What makes a nanobody fit SdhE better: a substitution-by-substitution walk through one design run

The target is SdhE, the FAD assembly factor, from Gammaproteobacteria: MSVRSETFRRIQWQCRRGLNEVEVILIPFLEQQFEQLSSEEQQTFEVLLANEDMDLFDWFTRRAVSDEDSVQLLVEKILSCVESKF

The starting binder is a nanobody (VHH) of 124 residues: QVQLVESGGGLVQAGGSLKVSCAASGRTISNDYVAWFRQAPGKEREFVSGIYWDDRPLYADSVKGRFTISRDNTKNTVSLQMDSLKPEDTAVYYCAARITDDGVILSFGSLRYWGQGTQVTVSS

Modelled complex:
């Protein structure tokens, strides 16, 4: 925990959002799963974070769907962290 | 209340095909996101496939090209056609849904409703 890469800290900063509804989705995923992602998935996460809060909100509420399957698979993976389990 | 019931599981030889179906009762799921997950003994549940309100499918890489998800609104069902089955596909398959008007406080894409699962066993 205390020993985190520079990449992780940069991404952690980008997960802080002006829209709280988006931030509360991103932070658990960052803490629990980000470092276990493949390099390609980590790059996709950075691309996702470059979007505006309202676009992320639309994806996370499933009001909109990304045109890129790789991005949408990541969105579903992110949502898994906050969805109820069995 | 909404209930999801999976059916169509069974035993099949490797290379074979099987179709599992998820039937909803209590409310229509015609405009909802529905997804299939699977869980093998001793493993975490994993995403398999989903279908969005406009019938756009999404597939995990491990099943893409072999599985096909579809929706039949007249029967209020979502089905997963599984071709070229492998022993690694052996698992309990669950359907789950986000029902838009269910009154859930969580505003984000929550998969609130889950079926009991159907066993798929692929023998070598």
């Amino acid at each position: 925990m205390s020993v985190r890469s520079e990449t992780f800290r940069r991404i952690q900063w980008q997960c802080r959002r002006g829209l709280n509804e988006v931030e509360v989705i991103l932070i658990p995923f960052l803490e629990q799963q980000f470092e276990q992602l493949s390099s390609e998935e980590q790059q996709t996460f950075e691309v996702l974070l470059a979007n505006e809060d309202m676009d992320l909100f639309d994806w996370f509420t499933r009001r909109a769907v990304s045109d890129e399957d790789s991005v949408q698979l990541l969105v579903e993976k992110i949502l898994s962290c906050v969805e109820s389990k069995f | 209340q909404v209930q999801l019931v999976e059916s169509g599981g069974g035993l099949v030889q490797a290379g074979g095909s099987l179709k599992v179906s998820c039937a909803a009762s209590g409310r229509t799921i015609s405009n909802d996101y529905v997804a299939w997950f699977r869980q093998a003994p001793g493993k975490e549940r994993e995403f398999v496939s989903g279908i969005y309100w406009d019938d756009r499918p999404l597939y995990a890489d491990s099943v893409k090209g072999r599985f096909t998800i579809s929706r039949d609104n007249t029967k209020n069902t979502v089905s997963l056609q599984m071709d070229s089955l492998k022993p690694e596909d052996t698992a309990v398959y669950y359907c789950a849904a986000r029902i838009t008007d269910d009154g859930v406080i969580l505003s984000f894409g929550s998969l609130r409703y889950w079926g009991q699962g159907t066993q798929v066993t692929v023998s070598s």

Both chains are numbered sequentially from their first residue. Every structure and every outcome below comes from a structure prediction model, and no assay has tested any of it.

The site on the target is a helical face plus the loops beside it. Target T61, D69, Q72, L73, E76 and V82 sit on helices, while R62, V65, S66, D67 and E83 sit in loops. It is a mixed surface, with greasy patches broken up by acids and a few arginines. In the starting pose, binder Y33 (CDR1) lay against target R62 and E76 and hydrogen-bonded to E76. From CDR2, Y52 hydrogen-bonded to target Q72 and E76, R56 formed a salt bridge with D69, and L58 covered Q72 and L73. CDR3 reached T61, R62 and E83. Each variant below was built on the incumbent, meaning the best design at that point.

The first variant carried F to Y at position 108, in CDR3. The old phenylalanine rested on target T61. F108Y versus the incumbent: predicted equivalent, so the incumbent stayed. The tyrosine made only a slight contact with T61. It is still an aromatic ring with one added hydroxyl, which probably explains why so little changed.

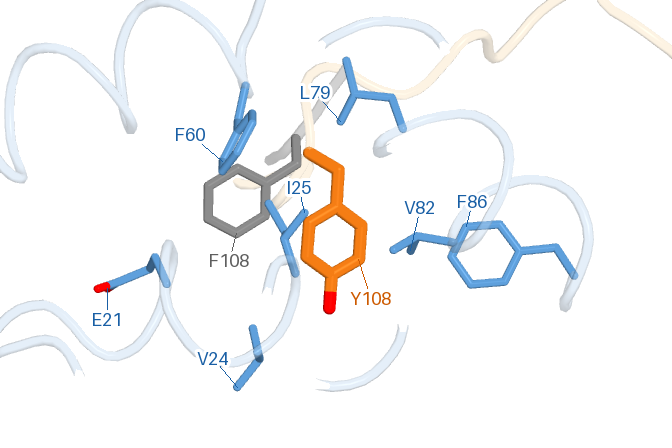
Close-up of F108Y, with the old side chain in gray, the new one in orange and target residues E21, V24, I25, F60, L79, V82 and F86 in blue. Each close-up shows one of several predicted models, with close polar atoms joined by dashes; a bond that most other predictions lack is treated as absent in the text.

The second variant combined Y to F at position 52, R to P at position 98 and S to D at position 110. Y52 lay against target V65 and Q72 and hydrogen-bonded to Q72 and E76. R98 had light contact with T61 and R62, and S110 with R62 and E83. Against the target, this trio was predicted to make for a worse binder, and the incumbent stayed. The model gave no trustworthy pose, so the new contacts can't be read. Phenylalanine has no hydroxyl to hydrogen-bond with, which may have contributed, but the three substitutions can't be separated.

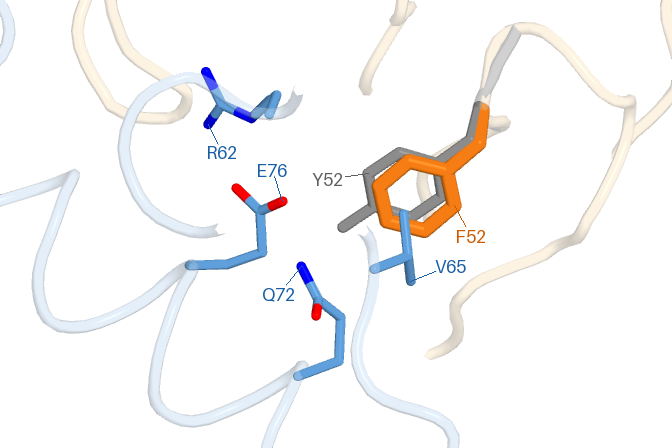
Close-up of Y52F, with the variant laid onto the earlier design's pose and target residues R62, V65, Q72 and E76 drawn.

The third variant stayed within CDR3: I to L at position 99, S to L at position 110 and L to F at position 111. I99 had no steady contact with the target, and S110 only brushed R62 and E83. L111 lay against target E83 and hydrogen-bonded to it through its own backbone. Put simply, the trio was predicted to make this binder stick to the target less tightly, and it was dropped. The modelled pose was again too uncertain to interpret. Two of the changes put bulkier side chains beside E83, and that may have disturbed the loop.

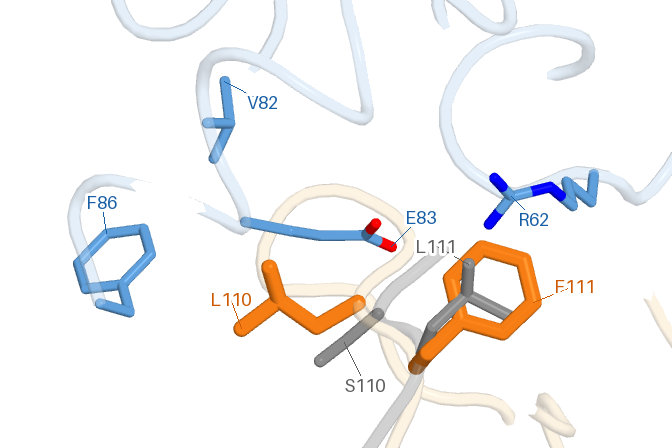
Close-up of L111F and S110L, with target residues R62, V82, E83 and F86 drawn.

The fourth variant combined Y to F at position 52, Y to K at position 59 and S to A at position 107. Y52 had the contacts already described, Y59 grazed target L73, and S107 grazed T61. This trio versus the incumbent: predicted worse, and not kept. No dependable pose came out, so there are no new contacts to report. The lost hydroxyl at 52 is again a plausible factor, as is a charged lysine near a greasy leucine, but neither was tested alone here.

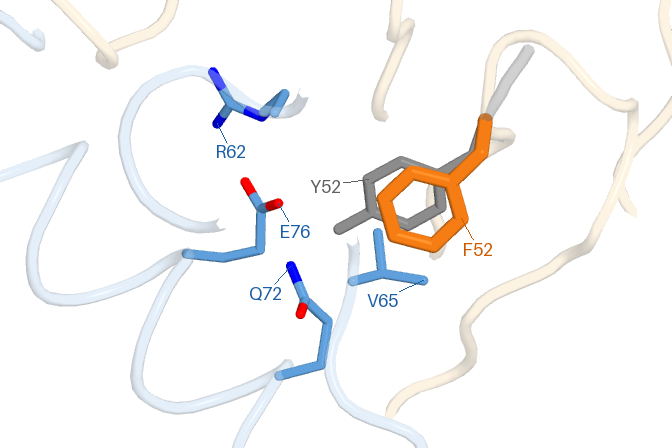
Close-up of Y52F, with target residues R62, V65, Q72 and E76 drawn.

The fifth variant changed R to H at position 98, D to E at position 102 and S to P at position 107, all in CDR3. R98 and S107 made only light contacts, with T61 and R62 and with T61 respectively, and D102 had no steady contact. Against the target, these three together were predicted to make for a better binder, and they became the new incumbent. H98 now lay against target R62 and P107 against V82, while E102 still touched nothing. The backbone hydrogen bond from binder G109 to R62 was lost. Histidine usually carries less positive charge than arginine, so it may sit more easily beside R62, though the gain belongs to the trio as a whole.

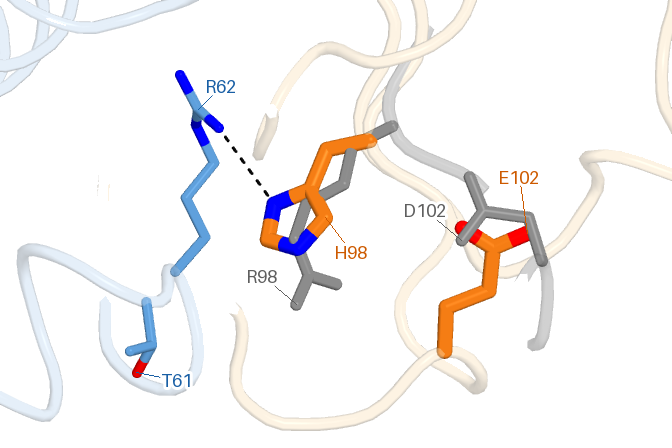
Close-up of R98H and D102E, with target residues T61 and R62 drawn.

The sixth variant was a single substitution, Y to W at position 52. The tyrosine was still lying against V65 and Q72 and hydrogen-bonding to Q72 and E76. Put simply, Y52W was predicted to make this binder stick to the target less tightly, and the tyrosine stayed. The tryptophan kept the contacts with V65 and Q72 but lost both hydrogen bonds, and the whole pose shifted. Since the ring contacts survived, the missing polar contacts are the likeliest reason.

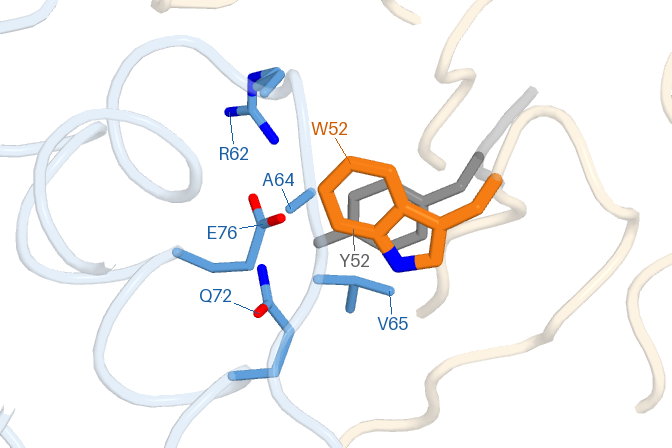
Close-up of Y52W, with target residues R62, A64, V65, Q72 and E76 drawn.

The seventh variant combined Y to T at position 33, R to K at position 56 and F to L at position 108. Y33 touched R62 and E76 and hydrogen-bonded to E76. R56 held the backbone of S66 and D67 and formed a salt bridge with D69. F108 now lay against V82. This trio versus the incumbent: predicted far worse, and rejected. The pose was not reliable enough to show what replaced those contacts. Threonine is much smaller than tyrosine and has no ring, so the loss at 33 may matter, but the blame can't be divided.

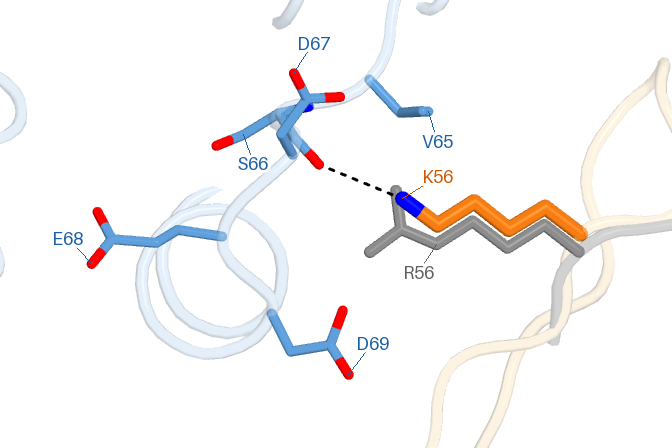
Close-up of R56K, with target residues V65, S66, D67, E68 and D69 drawn.

The eighth variant was V to I at position 104, in CDR3, where the valine rested on target T61. Against the target, V104I was predicted to make for an unchanged binder, and the valine stayed. The isoleucine no longer held a steady contact with T61, yet the prediction hardly moved. The contacts don't explain that, beyond suggesting that this one counts for little.

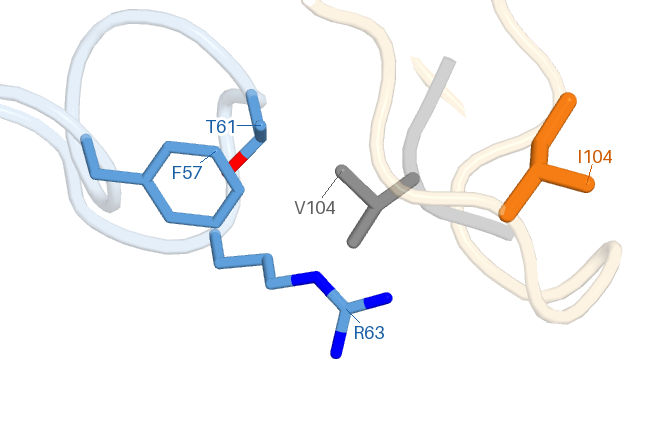
Close-up of V104I, with target residues F57, T61 and R63 drawn.

The ninth variant was S to G at position 110, where the serine made only light contact with target R62 and E83. Put simply, S110G was predicted to make this binder stick to the target more tightly, and it was carried forward. G110 now hydrogen-bonded to E83 through its backbone, and neighboring L111 gained contact with R62. Glycine has no side chain and a more flexible backbone, which probably let the loop settle closer to E83.

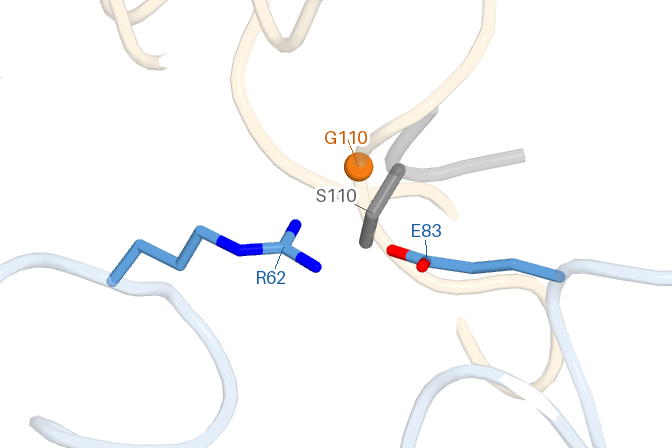
Close-up of S110G, with target residues R62 and E83 drawn.

The tenth variant combined P to L at position 57, G to V at position 109 and L to F at position 111. P57 had no steady contact, and G109 only skimmed V82 and E83. L111 lay against R62 and E83, with a backbone hydrogen bond to E83. This trio versus the incumbent: predicted far worse, and dropped. No pose could be trusted. Adding bulk to the tip of CDR3 may have spoiled its fit against the target.

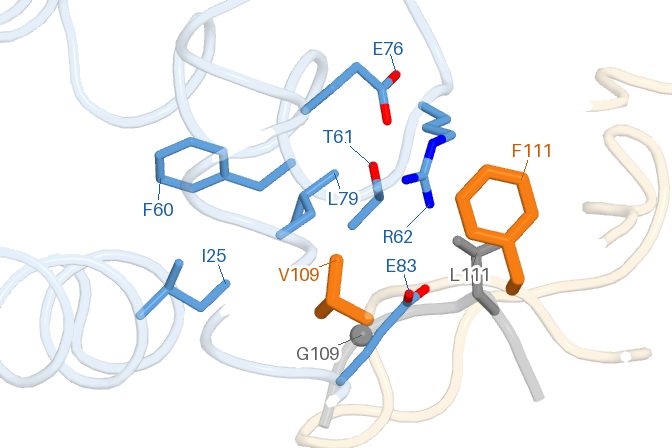
Close-up of G109V and L111F, with target residues I25, F60, T61, R62, E76, L79 and E83 drawn.

The eleventh variant kept G to V at position 109 and L to F at position 111 but paired them with R to K at position 56. R56 was hydrogen-bonded to the backbone of S66 and D67 and salt-bridged to D69, and the two CDR3 residues had the contacts just described. Against the target, this trio was predicted to make for a far worse binder, so the incumbent stood. K56 kept the S66 bond and touched V65 but lost D67 and D69. F111 lost its hydrogen bond to E83 and only grazed R62, V109 only grazed E83, and Y33 lost its bond to E76. With so many contacts gone at once, no single substitution can be held responsible.

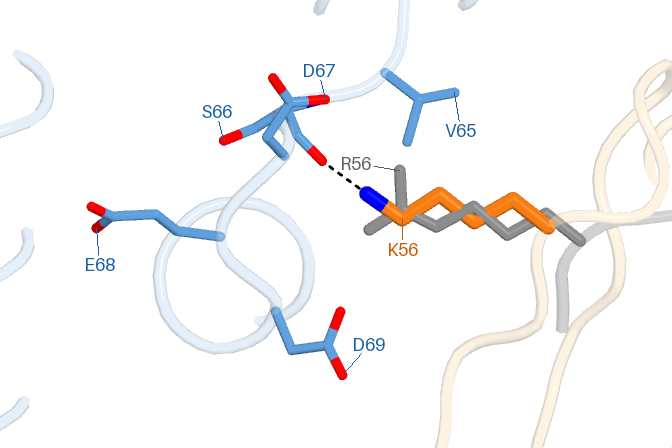
Close-up of R56K, with target residues V65, S66, D67, E68 and D69 drawn.

The twelfth variant used the same CDR3 pair, G109V and L111F, with D to N at position 54. D54 had no steady contact with the target. Put simply, this trio was predicted to make the binder stick to the target far less tightly, and it was not kept. N54 still touched nothing. F111 and V109 made only faint contacts, the backbone bond from 111 to E83 was gone, and so was the bond from Y33 to E76. W53 gained a hydrogen bond to the backbone of R62, which was evidently not enough to compensate.

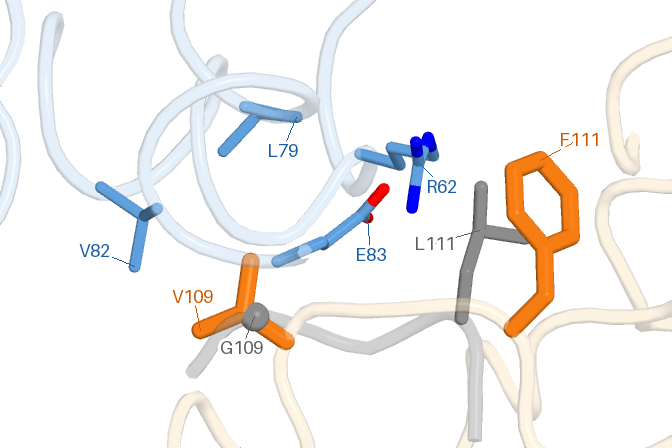
Close-up of L111F and G109V, with target residues R62, L79, V82 and E83 drawn.

The thirteenth variant tested L to F at position 111 by itself. The leucine was still lying against R62 and E83 and hydrogen-bonding to E83 through its backbone. L111F versus the incumbent: predicted worse, and the leucine stayed. The pose shifted, the E83 bond disappeared, and F111 only grazed R62. Binder I105 picked up target I25, F60 and T61, but Y33 lost its bond to E76. The larger aromatic ring probably doesn't fit where the leucine sat.

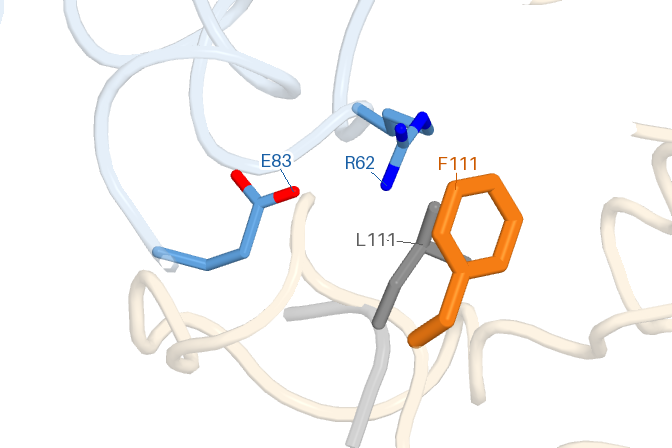
Close-up of L111F, with target residues R62 and E83 drawn.

The fourteenth variant combined D to N at position 54, R to K at position 56 and G to E at position 103. Neither D54 nor G103 had a steady contact, while R56 held S66, D67 and D69 as before. Against the target, the trio was predicted to make for a better binder, and it became the new incumbent. K56 kept the salt bridge with D69 and the bond to the backbone of S66, touched V65, and let go of D67. W53 exchanged its contacts with R62 and V65 for a hydrogen bond to the backbone of R62. N54 and E103 touched nothing. The contacts don't account for the gain, and it can't be assigned to any one of the three.

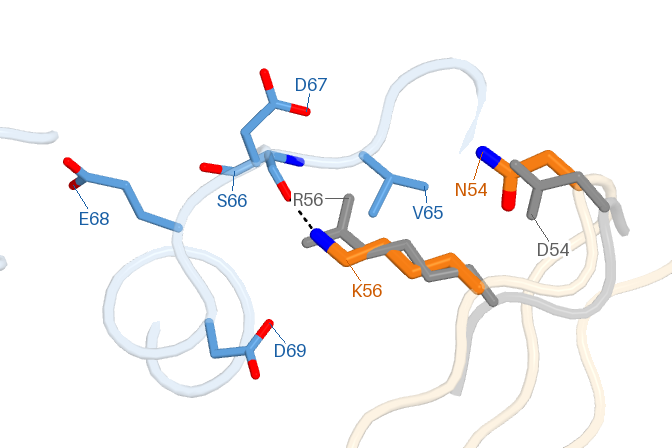
Close-up of R56K and D54N, with target residues V65, S66, D67, E68 and D69 drawn.

The fifteenth variant combined V to I at position 34, G to V at position 109 and L to F at position 111. V34 had no steady contact, G109 grazed E83, and L111 had its usual hold on R62 and E83. Put simply, this trio was predicted to make the binder stick to the target less tightly, and it was set aside. V109 gained a backbone bond to R62 and contact with L79, and F111 kept its backbone bond to E83. However, F111 lost its other contacts, G110 lost its bond to E83, and Y33 lost its bond to E76. The new contacts apparently didn't make up for those losses.

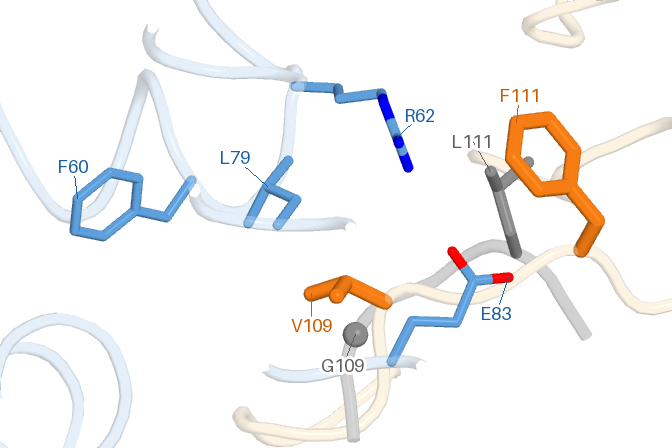
Close-up of L111F and G109V, with target residues F60, R62, L79 and E83 drawn.

The sixteenth variant combined Y to F at position 59, G to D at position 110 and L to G at position 111. Y59 grazed L73, G110 hydrogen-bonded to E83 through its backbone, and L111 held R62 and E83. This trio versus the incumbent: predicted worse, and not adopted. F59 still grazed L73, but D110 and G111 had no steady contact at all, and K56 lost its salt bridge with D69. An aspartate facing the like-charged E83 may have pushed the loop away, though the leucine was lost in the same step.

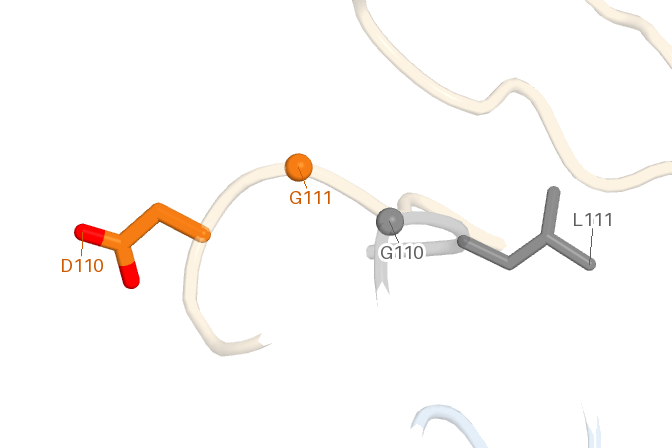
Close-up of G110D and L111G, with the old binder laid onto the new pose and no target residue close enough to be drawn.

That leaves the fourteenth variant as the overall best, predicted to be far better than the start, with a moderately confident interface. It differs from the start by D54N, R56K, R98H, D102E, G103E, S107P and S110G: QVQLVESGGGLVQAGGSLKVSCAASGRTISNDYVAWFRQAPGKEREFVSGIYWNDKPLYADSVKGRFTISRDNTKNTVSLQMDSLKPEDTAVYYCAAHITDEEVILPFGGLRYWGQGTQVTVSS

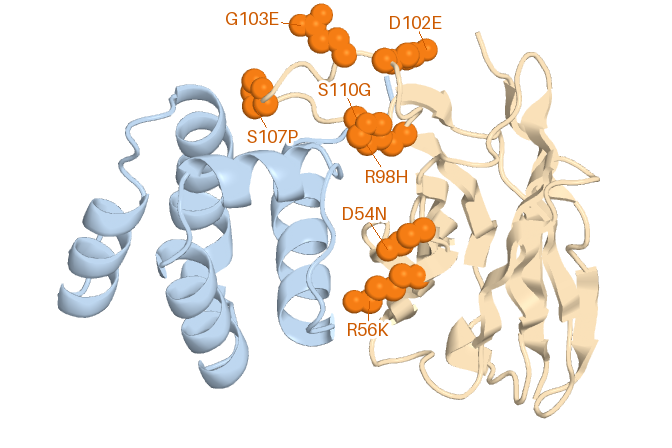
The whole final complex, with the target in pale blue, the binder in pale orange and the side chains that differ from the start as orange spheres.

So what does this target want from a binder, going by the predictions? At position 52 they favor tyrosine, which offers both a ring for V65 and Q72 and a hydroxyl for polar contacts with Q72 and E76. Tryptophan alone was predicted worse, and phenylalanine appeared only in losing groups. Tyrosine at 33 looks useful against R62 and E76, but its only replacement, threonine, came with other changes. Position 56 seems to want a positive charge near D69. Lysine sat in one winning group and two losing ones, so its ranking against arginine is open.

The tip of CDR3 gives the clearest lessons. Position 110 favors glycine, which beat serine on its own, while aspartate and leucine there came only in losing groups. Position 111 favors leucine: phenylalanine was predicted worse alone and in every group, and glycine lost in its one group. Avoid extra bulk or negative charge beside E83. Valine at 109 is suspect, but it never appeared without phenylalanine at 111. Histidine at 98 and proline at 107 arrived together in a winning group, so each is promising but unproven. Positions 104 and 108 tolerated small changes of similar character. Leucine at 58, against D69, Q72 and L73, was never varied, so it is best left alone until someone tests it.